# Designing an antibody Fv against a Paracoccaceae NUDIX hydrolase

Target NUDIX hydrolase: MESERAFGGAKIILHCDGALVTHLRDDIPSIPFPNMWDLPGGGAEGSETPKGCALRETFEEYGLKIEPKRINWGRRYASLLRPNTDNWFFAAPITPEDIANIVFGEEGQYWQMMSFESYITHQNAVPHLQSQVRDFLAEEI

Starting Fv, with heavy (HC) and light (LC) chains each numbered sequentially: VH: QVQLVQSGAEVKKPGSSVKVSCKASGYTFTSDFINWVRQAPGQGLEWMGEISPKYSTAYYNEKFKAKATITADKSTSTAYMELSSLRSEDTAVYYCARNDRKRGNLLDYWGQGTTVTVSS VL: DIQMTQSPSSLSASVGDRVTITCRASQDISVLLNWYQQKPGKAPKLLIYYASFLQSGVPSRFSGSGSGTDFTFTISSLQPEDIATYFCQQNFDGRLTFGGGTKVEIK

Predicted starting complex, target first:
């Protein structure tokens, strides 16, 4: 009845006042998308849910504890690399207080807020994430 | 105990170059970006660029891209800014400042400044 | 570039007065606005970050507010040691720009 597609990972748009949280990936040639602008999120661990993954990664990468009820948009995308595997893309609003409480984790070069327009047009951002942010913006309006 | 100590004042002739140093202590030098900010006499502050000492990658304000070269030496925990083809309008105080990677997007510790005077 | 328009350019006030300085951004910068104090002959010092949060060790008479394009910095009761030039600074999209500064003097 339901699809039995595996869950690979999750990303999340953490946004405030028309801007979103981004970070610059490490400049290491052996990793995917080195030195490119990325969004919060990562690969699944154990048997966690897609939302659980996004929120765990958000805490690990930015020190933010986001309540699950704050997630108000989500879409499933087929993985480009793994057959029968989905990646999830979420969005949640954050507050100025959340931004001020960010403590950036050990991976990545640094983080910054970008406007949605800056991210989706950025020549050094991860391309499939730019497409997924466009999907969010099209559906939010 | 974070401290940024800059090299001393310089007096230069037009057309010459100058290299300002910024020695960091009290934190892990490769953990945070070093920014350069200038202040012309009686003027405000103007961001020139920054460097990641971990990757030796510099990012520039387009206005200064042809004027300034920003580098770092991990072995001495020192950042440098070299200004080329000096002109009288390059007379300013030049500050280095730390962008705290964990907090991000703010300059929390500043060097004392280096005065560069360009005169004929 | 995002331009920061700061006003007034200078002001004179008495000890104990409430002082208000404003900054306007040329575009929406959310809360990514910091305030610095620069005393004569000294490097700038961070006072307020992300529009409204006090840096550690900064006296509570300093405060900030605003989001989007309009920001306010307030000294609730001016003290003699507050003679300085105050700057706002935005860090939206990774490129830093500063306001023109406000020189604060005691009458």
């Amino acid at each position: 009845m339901e699809s039995e597609r595996a869950f690979g990972g999750a990303k999340i748009i953490l946004h405030c006042d028309g801007a979103l949280v981004t970070h610059l990936r490490d400049d290491i040639p052996s990793i995917p998308f080195p030195n490119m602008w990325d969004l919060p999120g990562g690969g699944a661990e154990g048997s966690e849910t897609p939302k659980g993954c996004a929120l765990r990664e958000t805490f690990e990468e930015y020190g933010l504890k986001i309540e699950p009820k704050r997630i108000n948009w989500g879409r499933r995308y087929a993985s480009l690399l793994r057959p029968n595997t989905d990646n999830w893309f979420f969005a949640a609003p954050i507050t100025p207080e959340d931004i001020a409480n960010i403590v950036f984790g050990e991976e990545g070069q640094y983080w910054q807020m970008m406007s949605f327009e800056s991210y989706i047009t950025h020549q050094n951002a991860v391309p499939h994430l730019q497409s997924q942010v466009r999907d969010f913006l099209a559906e939010e309006i | 105990q974070v401290q940024l100590v800059q090299s001393g004042a310089e007096v230069k002739k037009p057309g010459s170059s100058v290299k300002v140093s910024c020695k960091a202590s009290g934190y892990t030098f490769t953990s945070d970006f070093i920014n350069w900010v200038r202040q012309a006499p009686g003027q405000g502050l103007e961001w020139m660029g920054e460097i990641s000492p971990k990757y030796s990658t510099a990012y520039y304000n387009e206005k200064f891209k042809a004027k300034a070269t920003i580098t770092a030496d991990k072995s001495t925990s020192t950042a440098y800014m070299e200004l080329s083809s000096l002109r009288s309008e390059d007379t300013a105080v030049y500050y280095c400042a730390r962008n705290d990677r964990k907090r991000g997007n703010l300059l929390d510790y500043w060097g004392q400044g280096t005065t560069v005077t360009v005169s004929s | 570039d995002i331009q920061m328009t700061q006003s007034p350019s200078s002001l004179s006030a008495s000890v104990g007065d409430r002082v208000t300085i404003t900054c306007r951004a040329s575009q929406d910068i959310s809360v990514l606005l910091n305030w610095y104090q620069q005393k004569p002959g000294k490097a700038p010092k961070l006072l307020i970050y992300y529009a409204s949060f006090l840096q550690s060790g900064v006296p509570s008479r300093f405060s900030g507010s605003g989001s989007g394009t309009d920001f306010t910095f307030t000294i609730s009761s001016l003290q003699p040691e507050d003679i300085a030039t105050y700057f706002c600074q935005q860090n939206f999209d990774g490129r830093l720009t500063f306001g023109g500064g406000t020189k604060v003097e005691i009458k």

No experiment stands behind these structures or binding outcomes; all are computed predictions.

## 1. HC K102N + LC Y50F + LC D93E

The first mutant carries HC K102N + LC Y50F + LC D93E, and the predicted outcome is a steep decline in binding from the starting design. In CDR-H3, HC Asn102 keeps the backbone pairing with target Phe104 but loses the lysine's salt bridge to target Glu106. LC Phe50 holds target Ala100 and Trp111 while releasing Ile99. LC Glu93 still hydrogen-bonds to target Met113 and Ser118, but no longer to Ser115. These losses may add up, though none can be blamed alone. The start remains the working design.

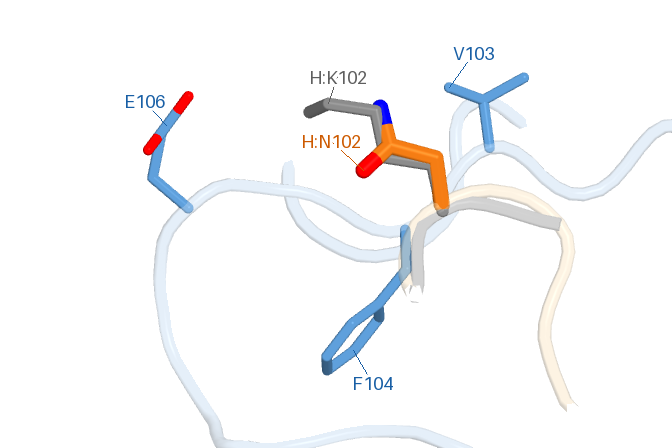
HC K102N beside target Val103, Phe104 and Glu106, with the old side chain gray, the new one orange and target residues blue. Throughout, dashed lines are the polar contacts of just the one model drawn; only those that persist from model to model count as bonds in the text.

## 2. HC S52N

With HC S52N, predicted affinity is higher than the working design's. HC Ser52, in CDR-H2, only grazes target Gln109, whereas the longer asparagine hydrogen-bonds to it. HC Asn99 and Asn105 also gain hydrogen bonds to target Tyr110. The amide's extra reach probably helps settle the heavy chain against this target strand. This mutant becomes the working design.

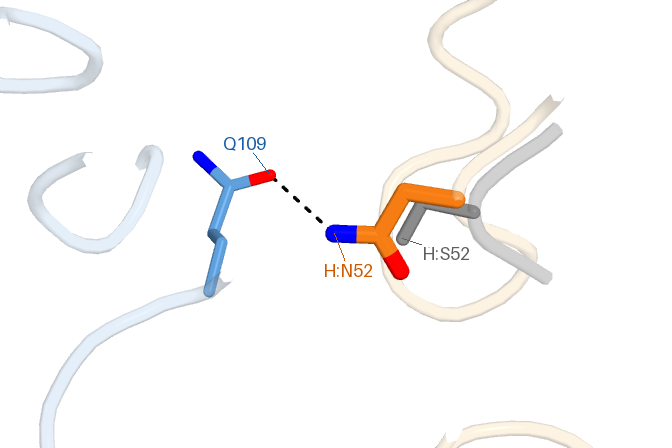
HC S52N beside target Gln109.

## 3. HC F33Y + LC L32V + LC D93G

Set against the working design, HC F33Y + LC L32V + LC D93G is computed to bind far worse. LC Asp93, in CDR-L3, lies against target Met114 and hydrogen-bonds to Met113, Ser115 and Ser118. Glycine, flexible and without a side chain, gives up all of this. LC Val32 keeps the contact with target Met113. HC Tyr33 adds hydrogen bonds to the backbone of target Gln109 and Tyr110, but HC Asn99 and Asn105 lose theirs to Tyr110. The lost polar contacts plausibly outweigh the new ones, and the edits are dropped.

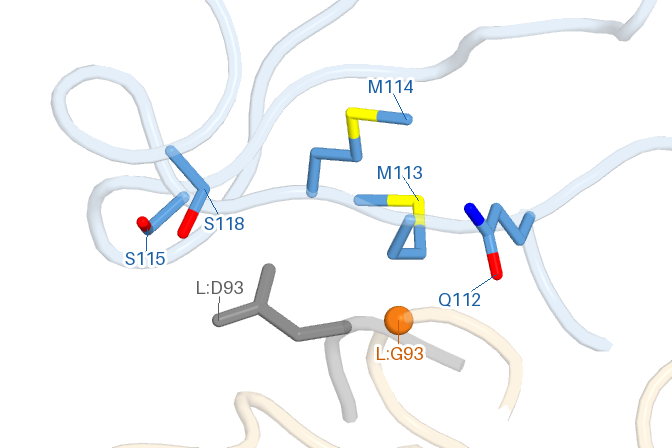
LC D93G with target Gln112, Met113, Met114, Ser115 and Ser118.

## 4. HC Y55S + HC R101H + HC R103W

Following HC Y55S + HC R101H + HC R103W, predicted affinity decreases sharply. The complex cannot be modeled reliably, so only the old contacts offer clues. HC Tyr55 covers target Asp26, Asp27 and Gln109, while HC Arg101 hydrogen-bonds to the backbone of target Gly105, Gly108 and Gln109. Shorter side chains probably cannot cover the same ground. HC Arg103 bonds to target Trp111 through its backbone, leaving the tryptophan's effect unclear. The working design stays.

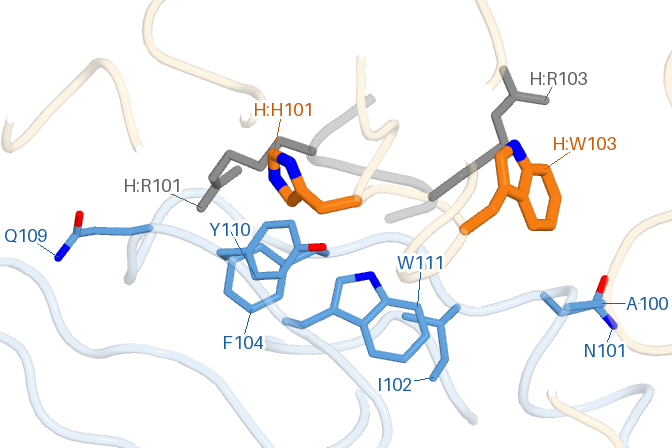
HC R101H + HC R103W amid target residues including Phe104, Gln109, Tyr110 and Trp111.

## 5. HC Y55K + HC G104W + LC D93Q

This mutant models HC Y55K + HC G104W + LC D93Q, and it appears to impair binding severely. No dependable pose emerges. Lysine at HC 55 might seem a good match for target Asp26 and Asp27, but it lacks tyrosine's flat ring. Tryptophan adds great bulk where HC Gly104 skims target Tyr110 and Trp111, and glutamine removes the charge at LC 93. Any of these could be responsible, and none is kept.

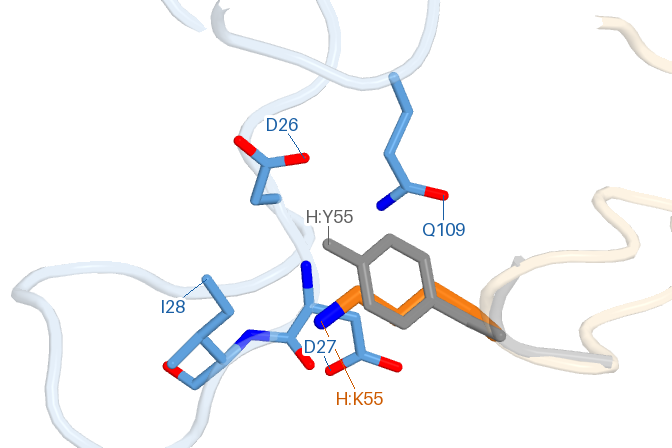
HC Y55K, laid onto the earlier design's pose, with target Asp26, Asp27, Ile28 and Gln109.

## 6. HC D32E

With HC D32E, predicted affinity stays about where it was. Neither aspartate nor glutamate at this CDR-H1 position makes lasting contact with the target, so an extra methylene with the same charge probably has little to act on. The working design keeps HC Asp32.

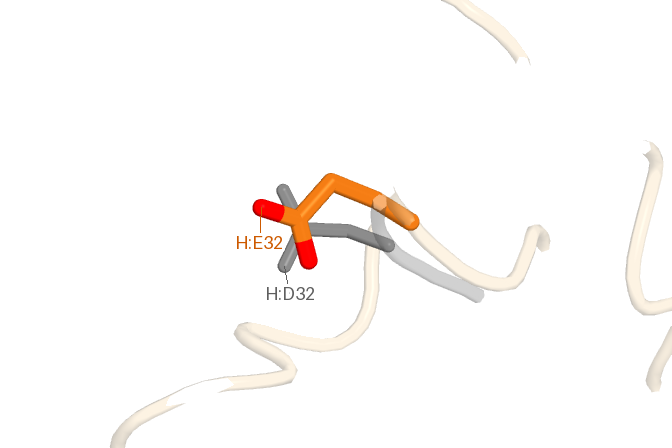
HC D32E, with no target residue close enough to be drawn.

## 7. HC Y55V + LC S30N + LC G94P

The edits are HC Y55V + LC S30N + LC G94P, and the predicted result is a large decline in binding. The binder's placement becomes uncertain. Valine cannot supply the hydrogen bond from HC Tyr55 to target Asp26. Proline stiffens CDR-L3 and has no backbone NH, which could disturb the backbone bond between LC Gly94 and target Gln112. LC Ser30 has only faint contacts to lose. The causes cannot be separated, and the mutant is set aside.

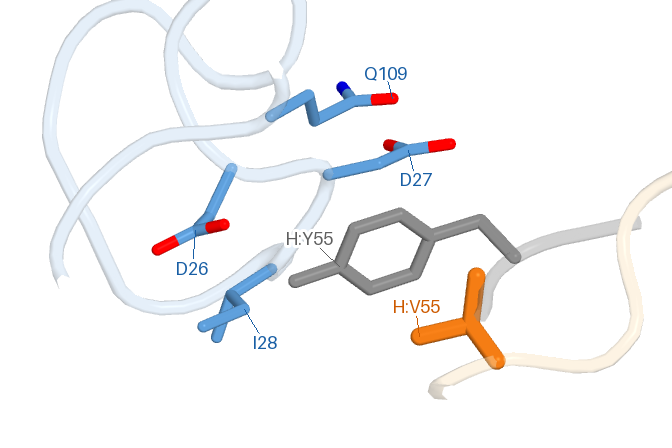
HC Y55V with target Asp26, Asp27, Ile28 and Gln109.

## 8. HC G104R

The modeled affinity of HC G104R is lower than the working design's. Arginine presses against target Tyr110 and Trp111, which glycine only brushes, but HC Asn99 and Asn105 lose their hydrogen bonds to Tyr110. Added contact can come at a price: a large side chain here probably disturbs the fit of CDR-H3, as tryptophan may have in mutant 5. Glycine stays.

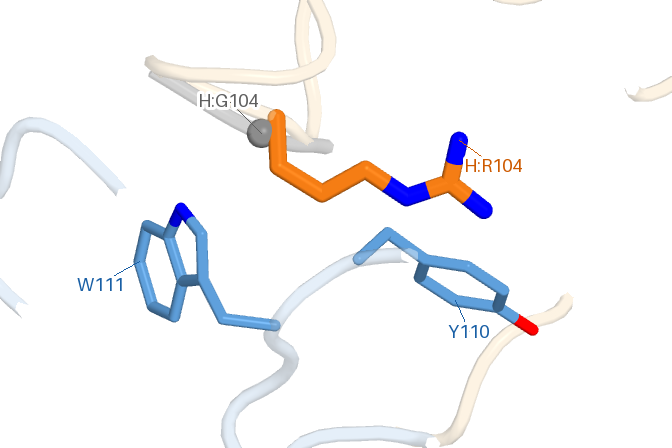
HC G104R beside target Tyr110 and Trp111.

## 9. HC T57I + LC L32M + LC D93N

Compared with the working design, HC T57I + LC L32M + LC D93N comes out worse in predicted binding. The binder shifts on the target. HC Ile57 now rests against target Asp27, and LC Met32 adds contact with target Gln112. LC Asn93 trades the aspartate's whole network for a hydrogen bond to target His122. HC Glu50 and Tyr59 gain hydrogen bonds, but those from HC Asn52 to target Gln109 and HC Tyr55 to target Asp26 disappear. The new arrangement seems a poor exchange and is not carried forward.

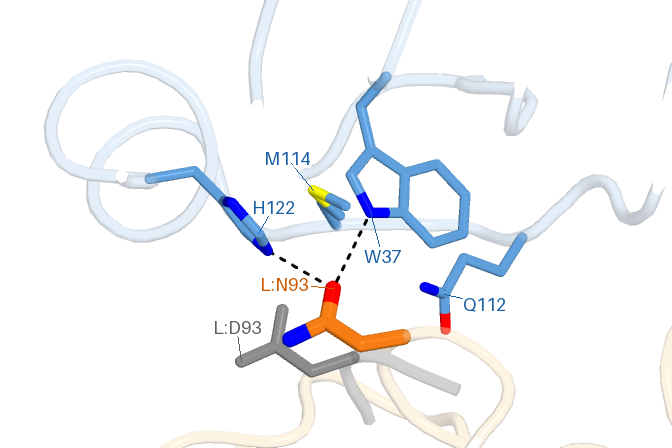
LC D93N, with the old binder laid onto the new pose, near target Trp37, Gln112, Met114 and His122.

## 10. HC R101D

After HC R101D, predicted affinity decreases drastically, and no trustworthy pose is found. HC Arg101 lies against target Phe104 and hydrogen-bonds to the backbone of target Gly105, Gly108 and Gln109. Its long side chain ends in several hydrogen-bond donors, well suited to a loop's carbonyl oxygens. Aspartate is short, cannot donate in this way, and brings negative charge near target Glu106 and Glu107. This single edit marks arginine as a likely anchor, and it is retained.

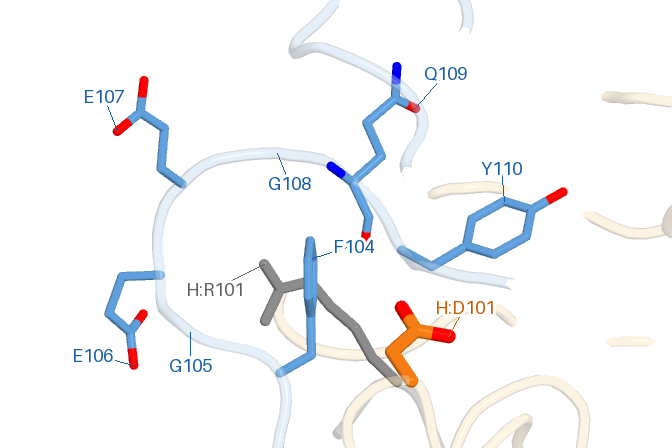
HC R101D with the target stretch from Phe104 to Tyr110.

## 11. HC K102Q + LC S30I + LC D93E

Here the model is of HC K102Q + LC S30I + LC D93E, which appears to enhance binding. LC Ser30 hardly reaches the target, but isoleucine nestles among target Cys16, Pro96, Ile99 and Met113, a largely nonpolar patch. LC Glu93 preserves the aspartate's contacts and adds another hydrogen bond to target Ser115. HC Gln102 keeps the contacts with target Val103 and Phe104, and HC Arg101 gains a bond to the backbone of target Glu107.

Filling the patch is an attractive explanation, but no edit is tested alone. LC D93E also appears in mutant 1, so it does not guarantee a gain. All three edits enter the working design.

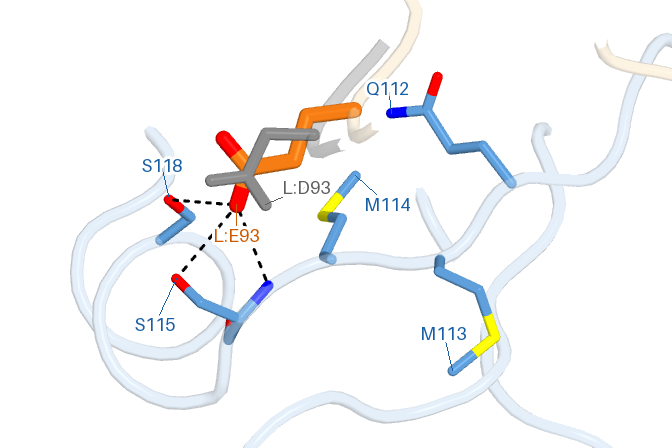
LC D93E with target Gln112, Met113, Met114, Ser115 and Ser118.

## 12. HC Y59S + LC L32Y + LC Y50K

With HC Y59S + LC L32Y + LC Y50K, predicted affinity falls a long way. LC Lys50 still touches target Ala100 but loses the tyrosine's contact with target Trp111. LC Tyr32 spreads onto target Ile99 and Trp111, while LC Ile30 loses Ile99. HC Ser59 gives up only marginal contacts. A charge beside this nonpolar surface, or crowding by the new ring, could explain the result. The working design is unchanged.

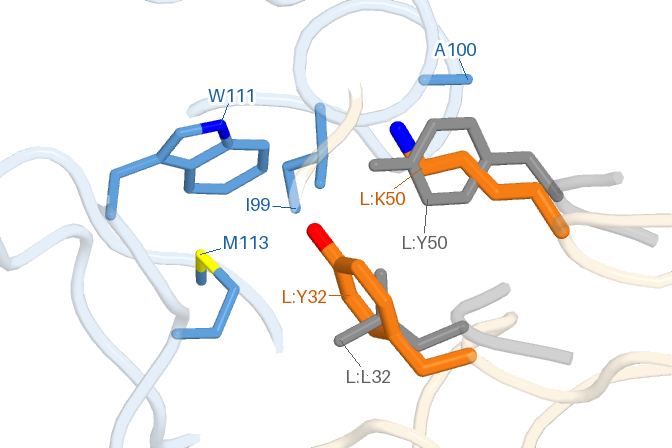
LC Y50K + LC L32Y with target Ile99, Ala100, Trp111 and Met113.

## 13. HC F33P + HC N105R + LC V31I

The next mutant carries HC F33P + HC N105R + LC V31I, and predicted binding is essentially unchanged. HC Pro33 keeps contact with target Tyr110 but not Gln109, and the hydrogen bonds to Tyr110 from HC 99 and 105 vanish. Meanwhile, LC Ile31 adds target Ala100 to its contact with Pro96, and HC Gln102 gains a backbone bond to target Trp111. Gains and losses may cancel. The edits are not adopted.

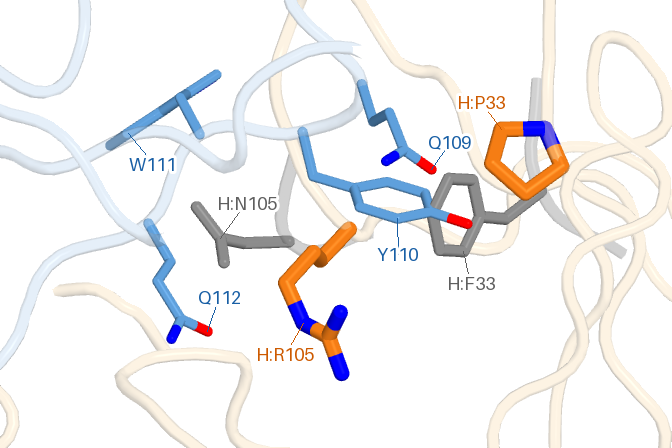
HC N105R + HC F33P with target Gln109, Tyr110, Trp111 and Gln112.

## 14. HC F33N + LC D28S + LC E93T

For HC F33N + LC D28S + LC E93T, computed affinity is much lower than the working design's. Short, neutral LC Thr93 loses the glutamate's hydrogen bonds to target Met113, Ser115 and Ser118. HC Asn33 scarcely meets target Tyr110, and HC Asn99 loses its hold on that ring. LC Ser28 removes a negative charge near target Asp17, but any relief from repulsion is apparently outweighed. The mutant is discarded.

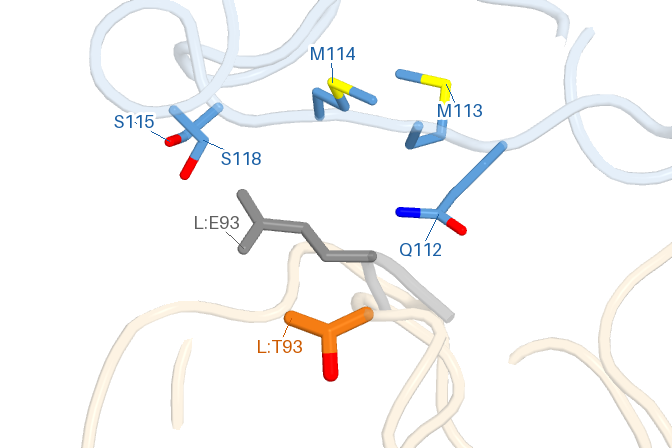
LC E93T with target Gln112, Met113, Met114, Ser115 and Ser118.

## What this target wants from a binder

The best design is mutant 11, carrying HC S52N + HC K102Q + LC S30I + LC D93E. It has a confidently modeled interface and is predicted to bind far better than the start.

Final sequence: VH: QVQLVQSGAEVKKPGSSVKVSCKASGYTFTSDFINWVRQAPGQGLEWMGEINPKYSTAYYNEKFKAKATITADKSTSTAYMELSSLRSEDTAVYYCARNDRQRGNLLDYWGQGTTVTVSS VL: DIQMTQSPSSLSASVGDRVTITCRASQDIIVLLNWYQQKPGKAPKLLIYYASFLQSGVPSRFSGSGSGTDFTFTISSLQPEDIATYFCQQNFEGRLTFGGGTKVEIK

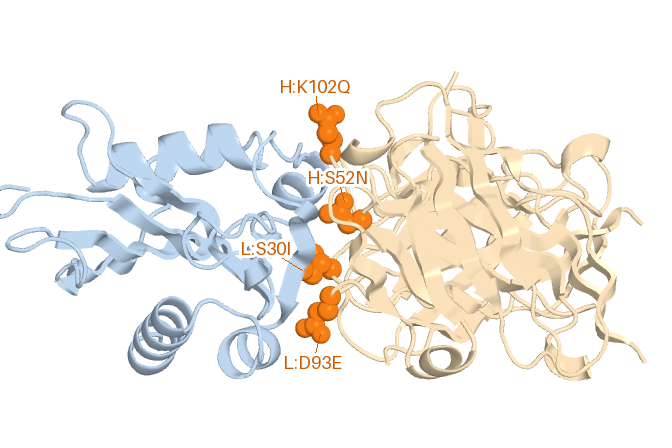
The whole final complex, with the target pale blue, the binder pale orange and side chains that differ from the start as orange spheres.

Single edits give the firmest guidance. The predictions favor arginine at HC 101 for the backbone of target Gly105 to Gln109, asparagine at HC 52 for target Gln109, and glycine at HC 104 beside target Tyr110 and Trp111.

Combined edits give more tentative guidance. They favor an acidic residue at LC 93 for target Ser115 and Ser118, and tyrosines at HC 55 for target Asp26 and Asp27 and at LC 50 for target Ala100 and Trp111. Nonpolar side chains at LC 30 to 32 suit the surface around target Pro96, Ile99 and Met113, as phenylalanine or proline at HC 33 suits target Tyr110. Backbone bonds from HC 102 to target Phe104 and from LC Gly94 to target Gln112 also appear worth preserving.

The predictions argue against an acid at HC 101 and bulk at HC 104. Less certainly, they discourage neutral residues at LC 93, replacing either of those tyrosines, and adding contacts that displace an established hydrogen-bond network.